# Editing a minibinder against a stress-response A/B barrel protein

A leucine projects from a helix of the target, with binder side chains gathered around it. The target is a stress-response A/B barrel domain-containing protein from Pseudomonadota, and the binder is an 88-residue minibinder. Every structure and binding effect described here is computed, and nothing has been measured.

Target sequence: MIRHIVLFTAREKQHRQTILEGLSLLKNIPDCLHLEIGVNTRHDPVSEITPDFVVYGEFESDEQLAAFKLHDLYQRSIDIVRPLRDKRIAADFDSPTDPTDIALEEH

Starting design: NSARKYSDEEYIKALKALAELLKENGGKLTYEELIKALMEKRGYSKSEAKIHIRFFGYAYGAAKNRPELLKAFREISKIILKNKDYSL

This is the structural model for those sequences.
């Protein structure tokens, strides 16, 4: 199972509601095991960047994730969110997996 | 909407055609460019092109246990997941 995590900041504070509406379209895409849109309501005192939103998805395969991204609603979410977001950080990992079984790359 | 009455050979052909189309621009087609290319090269209406693309996701659930179909899905998936235009 793939765990898909994407963190976003808004370019401007006033864009946050529109970004949330755009991200909420993803909840209607059937090509996932689970999808959540999180609003960051807690501040970590160590973080240099505080994301506004979290997209959390669970996918059974790369093929299901690709199908998710090819859905018309995902493309509509892109059109709304991409012009208004600033920073984007993403991570995908396999779960359950012992991380000691994963070779770490130099980069 | 009607069950797509495709044989496995027709599914494989359709998926391979989608994969070849995605490769023609170095895997850099946008979603809208993919729709236009399906309309121009395959004679689809805009709605038929969207159904053809949506077929990928729909058929995955039906065909994921069929090795030849899954291979074609994997080819398409590699192209899509490397293309920045298909990520938020």
């Amino acid at each position: 199972m793939i765990r898909h995590i994407v963190l976003f900041t808004a370019r401007e504070k006033q864009h946050r509601q529109t970004i949330l509406e755009g991200l909420s379209l993803l909840k209607n895409i059937p090509d996932c095991l689970h999808l959540e849109i999180g609003v960051n309501t807690r501040h970590d005192p160590v973080s240099e960047i505080t994301p506004d939103f979290v997209v959390y998805g669970e996918f059974e395969s790369d093929e299901q994730l690709a199908a998710f991204k090819l859905h018309d609603l995902y493309q509509r979410s892109i059109d709304i969110v991409r012009p208004l977001r600033d920073k984007r950080i993403a991570a995908d990992f396999d779960s359950p997996t012992d991380p000691t079984d994963i070779a770490l790359e130099e980069h | 909407n009607s069950a797509r009455k495709y044989s496995d050979e027709e599914y494989i052909k359709a998926l391979k055609a989608l994969a070849e189309l995605l490769k023609e621009n170095g895997g850099k087609l946008t979603y809208e460019e993919l729709i236009k290319a399906l309309m121009e090269k395959r004679g689809y209406s805009k709605s038929e092109a969207k159904i053809h693309i949506r077929f990928f996701g729909y058929a995955y659930g039906a065909a994921k246990n069929r090795p030849e179909l899954l291979k074609a899905f994997r080819e398409i998936s590699k192209i899509i997941l490397k293309n920045k235009d298909y990520s938020l």

That leucine is the target's Leu70. The binder's third and fourth helices lie against it and the neighbouring Glu63, Ala66 and Ala67, while the second helix reaches toward Gln75. The binder ends in a loop that runs past target Arg82 and settles its own Leu88 among mostly nonpolar side chains.

Each step makes one edit to the incumbent, meaning the best design so far, and is judged against it.

## Step 1: Y86L

What happens when leucine replaces Tyr86 in the binder's tail loop? Predicted affinity falls, and the starting design remains the incumbent.

Both side chains rest against target Leu70, so the visible differences lie elsewhere. Binder Lys50 and Asp85 lose their salt bridges to target Asp72 and Arg82, and binder Phe73 leaves target Glu63. The smaller side chain may let the binder sit differently.

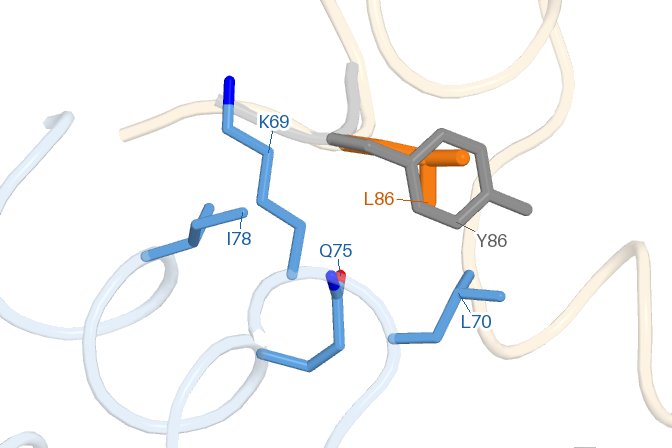
Y86L, with the old side chain in gray, the new one in orange, and target Lys69, Leu70, Gln75 and Ile78 in blue. Each close-up shows one of several predicted models, with close polar atoms joined by dashes; only those that persist from model to model count as bonds in the text.

## Step 2: F73H

How does histidine compare with Phe73 in the binder's fourth helix? The predicted effect is positive, and F73H is carried forward in a new incumbent.

Either ring lies against target Glu63, but polar histidine is plausibly a better neighbour for a carboxylate. Farther away, binder Tyr31 gains a hydrogen bond to target Asp72, and both Tyr31 and binder Lys50 now press against that aspartate. The salt bridge from binder Asp85 to target Arg82 disappears. The benefit could be local or could come from these wider adjustments.

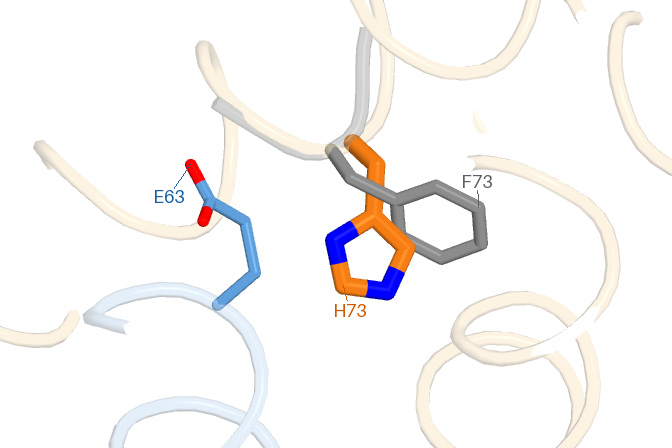
F73H beside target Glu63.

## Step 3: K84E

What does reversing the charge of the binder's Lys84 do? Predicted binding is weaker, so lysine stays.

This tail residue hydrogen-bonds to target Arg82 through the backbone, and glutamate preserves that bond. The contacts do not explain the decline.

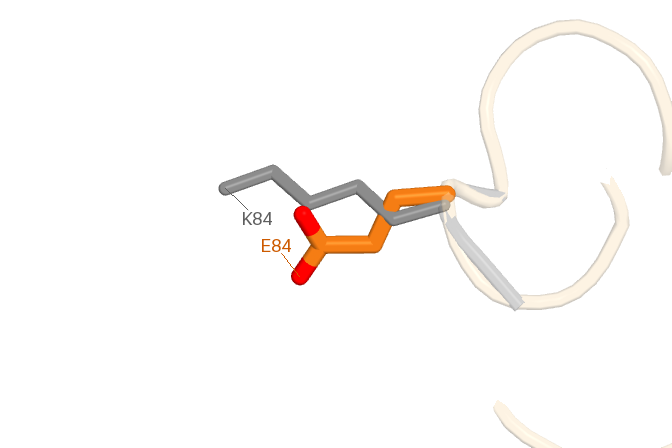
K84E, with no target residue near enough to draw.

## Step 4: I80V

Does it matter if Ile80, in the binder's fourth helix, is shortened to valine? The edit is predicted to be deleterious and is dropped.

Isoleucine touches target Ala66 in the incumbent, while valine touches both Ala66 and Leu70. However, binder Tyr31 loses its packing against target Asp72, as does binder Tyr86 against target Gln75. Removing one carbon may shift the helix at the expense of other parts of the interface.

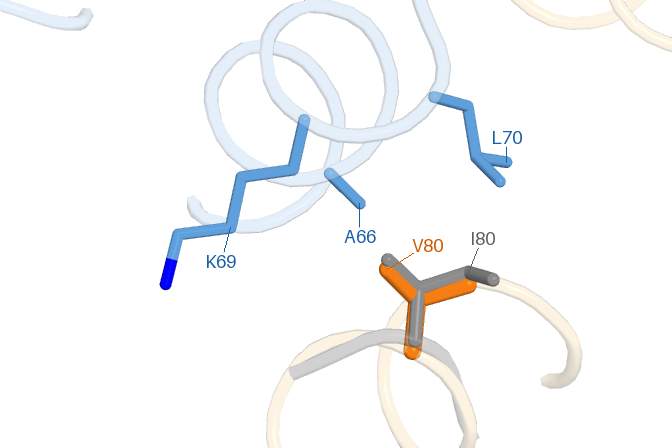
I80V with target Ala66, Lys69 and Leu70.

## Step 5: D85E

What follows from lengthening the tail's Asp85 to glutamate? The variant is expected to be a weaker binder, and the incumbent stands.

Glutamate keeps the backbone hydrogen bond to target Arg82 and adds a salt bridge to it, while binder Tyr31 loses its packing against target Asp72. A new charge pair need not pay for itself, since it can mean shedding water and restraining flexible side chains.

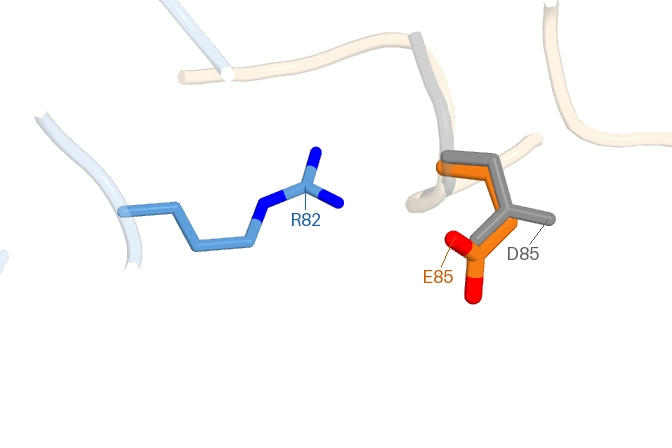
D85E next to target Arg82.

## Step 6: K50T

How does the binder's third helix take threonine in place of Lys50? The edit is predicted to be about neutral, so the incumbent keeps its lysine.

Threonine still touches target Asp72 but cannot form lysine's salt bridge. Binder Tyr31 also loses its hydrogen bond to Asp72, and binder Tyr86 parts from target Gln75. These interactions may be worth little here, or something unseen may offset their loss.

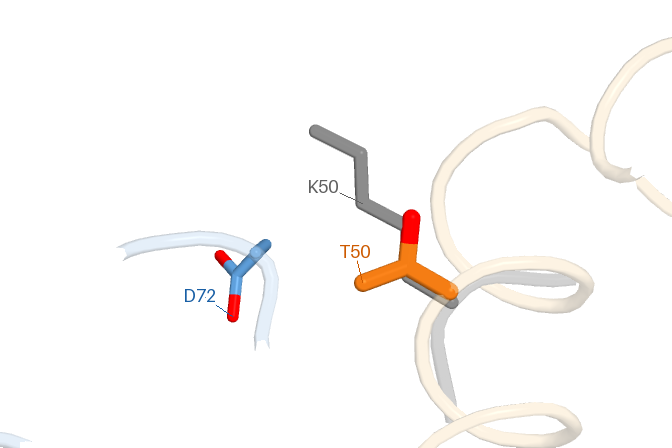
K50T alongside target Asp72.

## Step 7: L81F

What if Leu81, in the binder's fourth helix, becomes phenylalanine? Predicted affinity falls steeply, and leucine is retained.

The ring meets the same target residues as leucine, namely Asp62, Leu65 and Ala66, and binder Ile80 even gains contact with target Lys69. No lost contact accounts for the result. A broad, rigid ring may simply fit this surface less well than a branched chain.

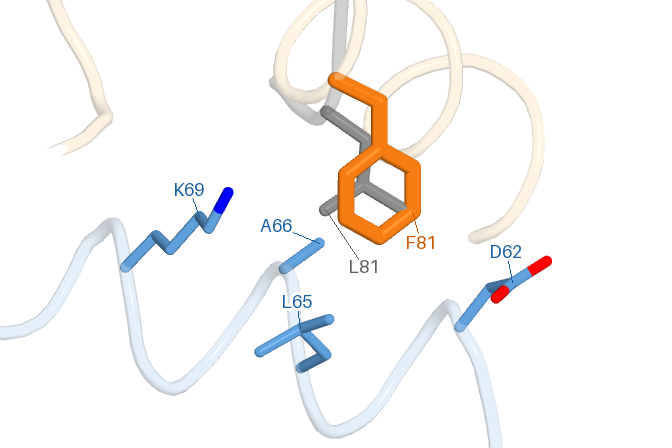
L81F among target Asp62, Leu65, Ala66 and Lys69.

## Step 8: S77H

How does histidine fare at the binder's Ser77, one turn earlier in that helix? The predicted effect is strongly negative, and the edit is set aside.

Serine sits against target Glu63. With histidine, the binder cannot be placed reliably on the target, so its new contacts are unknown. A reasonable inference is that the two helices approach too closely here to admit a ring.

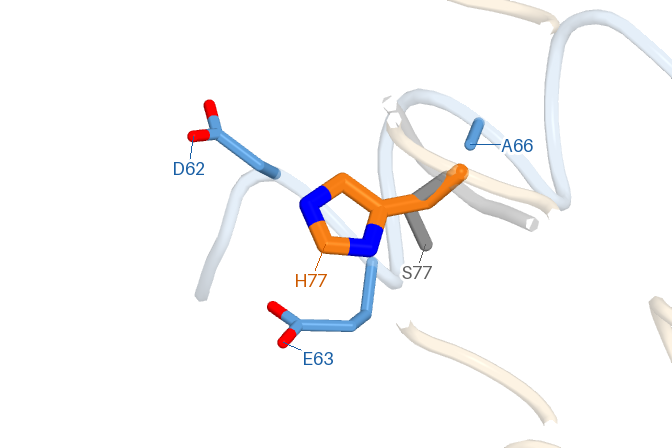
S77H with target Asp62, Glu63 and Ala66.

## Step 9: Y86F

What comes of removing the hydroxyl from the binder's Tyr86? Predicted binding is weaker with phenylalanine, so tyrosine remains.

The ring keeps its contact with target Leu70 but no longer reaches Gln75. Binder Tyr31 and Lys50 also stop packing against target Asp72. Tyrosine may suit this spot because it offers a ring to the leucine and a polar tip to the glutamine.

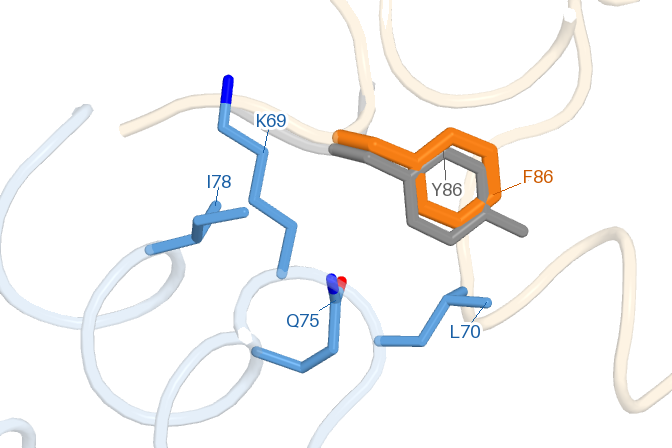
Y86F near target Lys69, Leu70, Gln75 and Ile78.

## Step 10: L81D

What does aspartate do in place of the binder's Leu81? This variant is expected to be a far weaker binder and is not kept.

Leucine covers target Asp62, Leu65 and Ala66, whereas the aspartate variant has no dependable modelled arrangement. The edit probably removes useful nonpolar surface while bringing a negative charge close to that of Asp62.

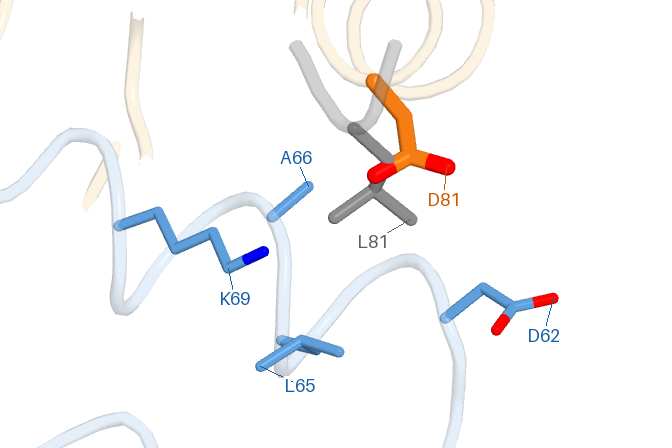
L81D with target Asp62, Leu65, Ala66 and Lys69.

## Step 11: Y31R

How does arginine compare with Tyr31 in the binder's second helix? It is predicted to be strongly deleterious, leaving the incumbent unchanged.

Tyrosine hydrogen-bonds to target Asp72 and lies against Asp72 and Gln75. Arginine touches both, forms a salt bridge with Asp72 and hydrogen-bonds to the backbone of target Leu70. Yet binder Lys50 loses its own packing and salt bridge with Asp72, and binder Tyr86 leaves Gln75. Arginine seems to displace existing interactions as it makes new ones.

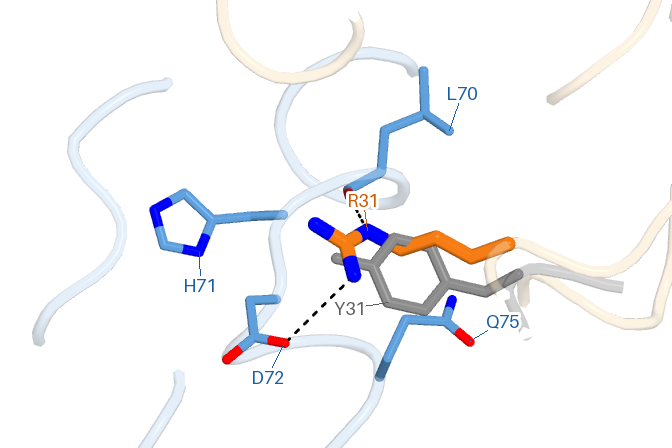
Y31R facing target Leu70, His71, Asp72 and Gln75.

## Step 12: Y31E

And what does glutamate do at the same binder position? Predicted affinity falls sharply, so Tyr31 stays.

The variant's position on the target is too uncertain for contacts to be read. Glutamate lacks the ring and would put a negative charge where tyrosine donates a hydrogen bond to target Asp72, making repulsion a likely contributor.

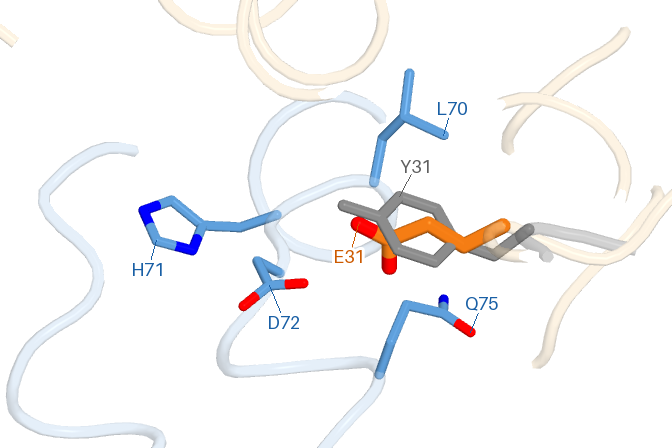
Y31E, with the variant superimposed on the earlier design's pose, beside target Leu70, His71, Asp72 and Gln75.

## Step 13: F56Y

What is the effect of adding a hydroxyl to Phe56 in the binder's third helix? Predicted binding is much weaker, and the edit is dropped.

Both rings cover target Ala66, Ala67 and Leu70. With tyrosine, however, binder Arg74 loses its packing and salt bridge with target Glu63, and binder Ile80 comes away from Ala66. The hydroxyl may be hard to accommodate on this nonpolar patch without disturbing the fourth helix.

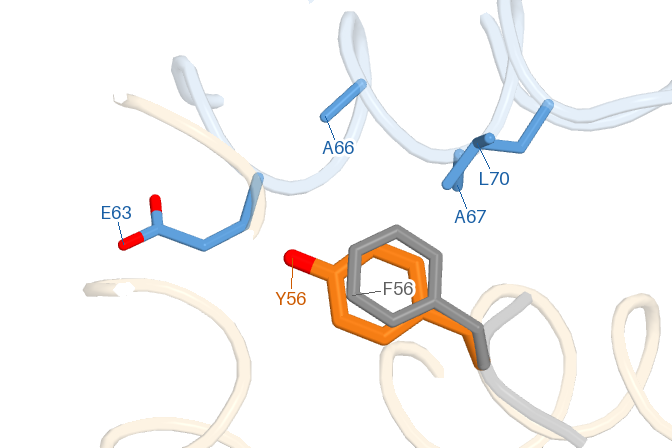
F56Y against target Glu63, Ala66, Ala67 and Leu70.

## Step 14: Y31V

How does valine serve in place of the binder's Tyr31? The predicted effect is large and negative, and the incumbent holds.

Valine touches target Asp72 but gives up the hydrogen bond and the reach to Gln75. Binder Lys50 also separates from Asp72, and binder Arg54 from target His71. Since positive, negative and small nonpolar replacements all fare badly, the position appears to favor tyrosine's combination of ring and hydroxyl.

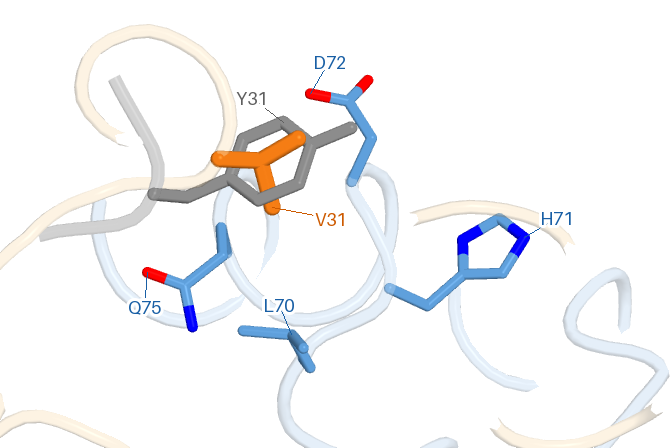
Y31V, with the old binder superimposed on the new pose, near target Leu70, His71, Asp72 and Gln75.

## Step 15: K84V

What happens when the tail's Lys84 becomes valine? A much weaker binder is expected, so lysine is kept.

Lysine's contact is a backbone hydrogen bond to target Arg82, and the variant yields no trustworthy complex for comparison. Both glutamate and valine remove the positive charge, which may matter even without a salt bridge. Valine also branches next to the backbone and could further alter the loop's shape.

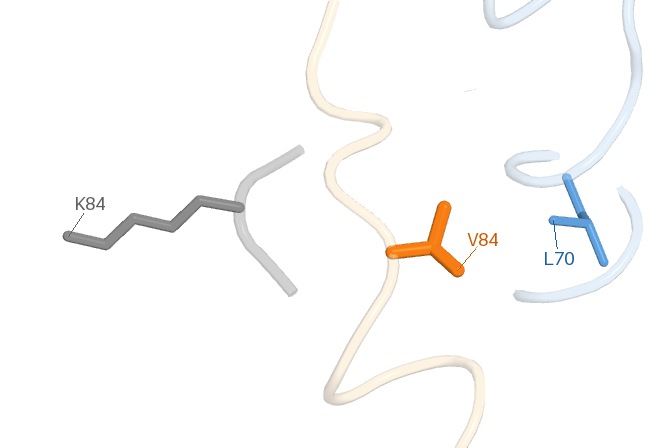
K84V, with the variant overlaid on the earlier design's pose, near target Leu70.

## Step 16: F56G

What does the binder's third helix make of glycine at Phe56? Predicted affinity falls a long way, and phenylalanine stays.

Where the ring spans target Ala66, Ala67 and Leu70, glycine only grazes Ala67. Binder Arg54 gains a hydrogen bond to target His71, while binder Tyr86 loses target Gln75. Glycine probably leaves a gap and may loosen the helix. Together with F56Y, this suggests that the patch needs bulk without a polar tip.

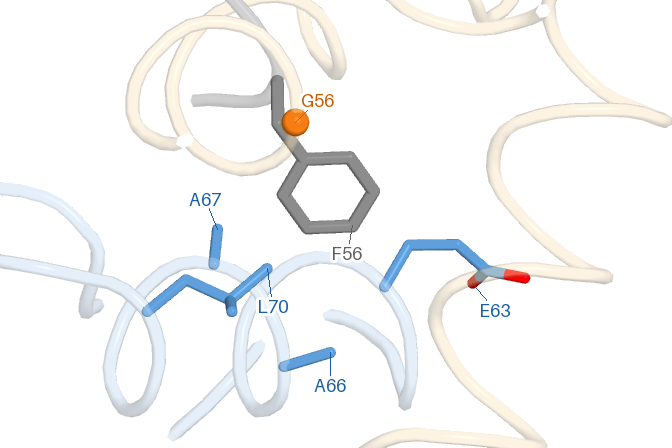
F56G with target Glu63, Ala66, Ala67 and Leu70.

## Step 17: I51E

What if Ile51, also in the binder's third helix, becomes glutamate? The edit is predicted to be beneficial, and it joins F73H in the new incumbent.

Neither side chain makes a lasting contact with the target, so the interface offers no direct explanation. Glutamate might steady its own helix by pairing with a nearby positive residue such as binder Arg54, but that is conjecture.

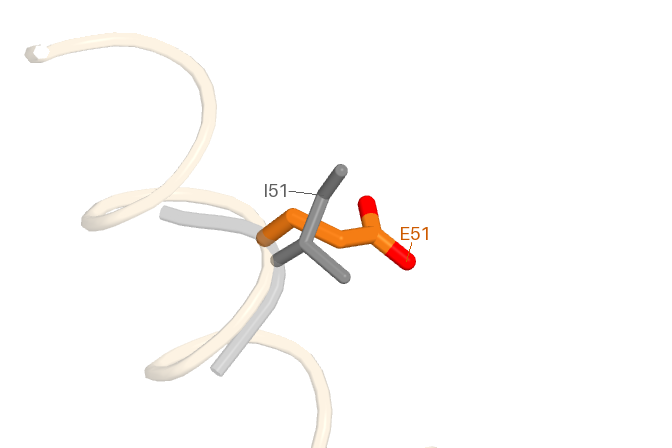
I51E, with no target residue close enough to appear.

## Step 18: G57S

How does serine compare with Gly57 in the same binder helix? Predicted binding is far weaker, and glycine remains.

Glycine only brushes target Asp31 and Ala67, whereas serine hydrogen-bonds to Asp31. Meanwhile, binder Tyr60 trades its packing against target Gln64 for Ser61. Glycine may allow a close approach that even a small side chain disrupts, at a cost the new bond cannot repay.

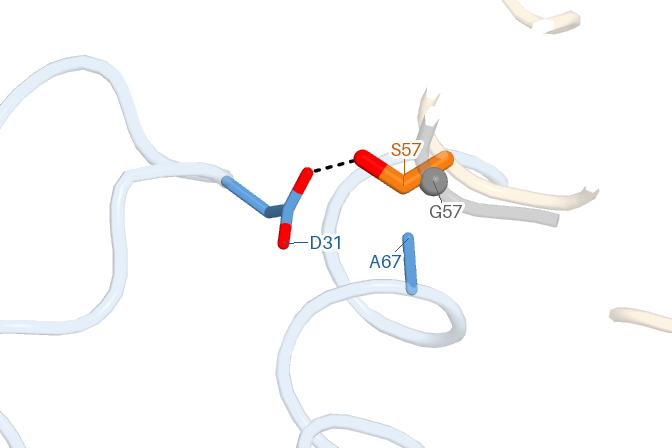
G57S beside target Asp31 and Ala67.

## Step 19: Y86L

What does leucine do at the binder's Tyr86 now that F73H and I51E are present? The predicted effect is strongly negative, and the incumbent keeps tyrosine.

Leucine holds on to target Leu70 but loses Gln75. The starting design has no contact between Tyr86 and Gln75 to lose, which may partly explain why the same edit costs more here than in step 1.

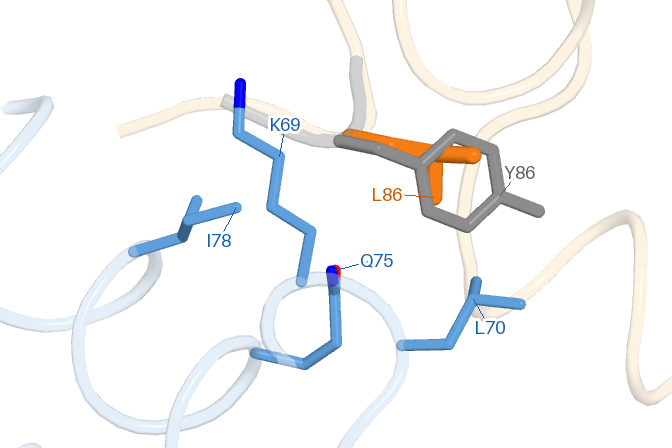
Y86L with target Lys69, Leu70, Gln75 and Ile78.

## The resulting design

The best design overall is F73H + I51E, and it is expected to be a far stronger binder than the start.

Final sequence: NSARKYSDEEYIKALKALAELLKENGGKLTYEELIKALMEKRGYSKSEAKEHIRFFGYAYGAAKNRPELLKAHREISKIILKNKDYSL

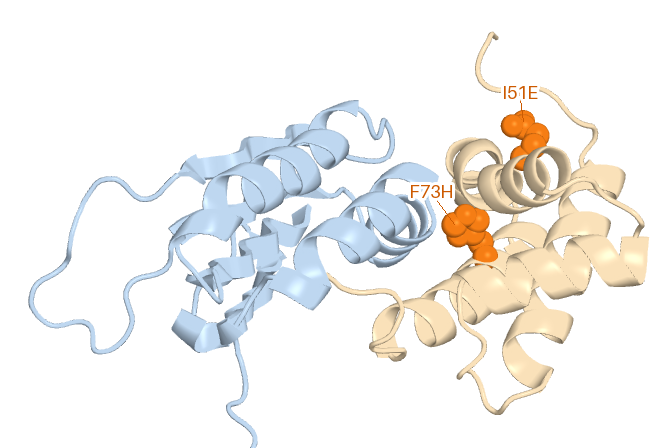
The whole final complex, with the target in pale blue, the binder in pale orange, and the side chains changed by F73H + I51E as orange spheres.

## What this target wants from a binder

The predictions favor closely fitted nonpolar side chains over the target's Leu65, Ala66, Ala67 and Leu70. That means a plain aromatic ring at binder Phe56 and branched aliphatic chains at Ile80 and Leu81. Beside them, binder Gly57 and Ser77 are best left small.

Around this core, they favor rings with polar groups: binder Tyr31 against target Asp72 and Gln75, binder Tyr86 across target Leu70 and Gln75, and binder His73 beside target Glu63. They also prefer glutamate to isoleucine at binder position 51, away from direct contact, and retain binder Lys84 and Asp85, which make backbone hydrogen bonds with target Arg82.

Other contacts appear in the confidently modelled final interface but are untested by edits. Binder Leu88 nestles among target Phe8, Leu26, Tyr74, Ile78 and Val81, and binder Tyr60 hydrogen-bonds to target Glu60 and Ser61. Binder Arg54, Lys64 and Arg74 pair with target Asp31, Glu60 and Glu63, respectively.

The predictions argue against extra bulk at binder positions 57, 77 and 81, an acid at 31, 81 or 84, a hydroxyl on the ring at 56, and removing the rings at 31, 56 or 86. They also discourage choosing an edit for a new hydrogen bond or salt bridge alone, since D85E, Y31R and G57S each add such an interaction and each lower predicted affinity.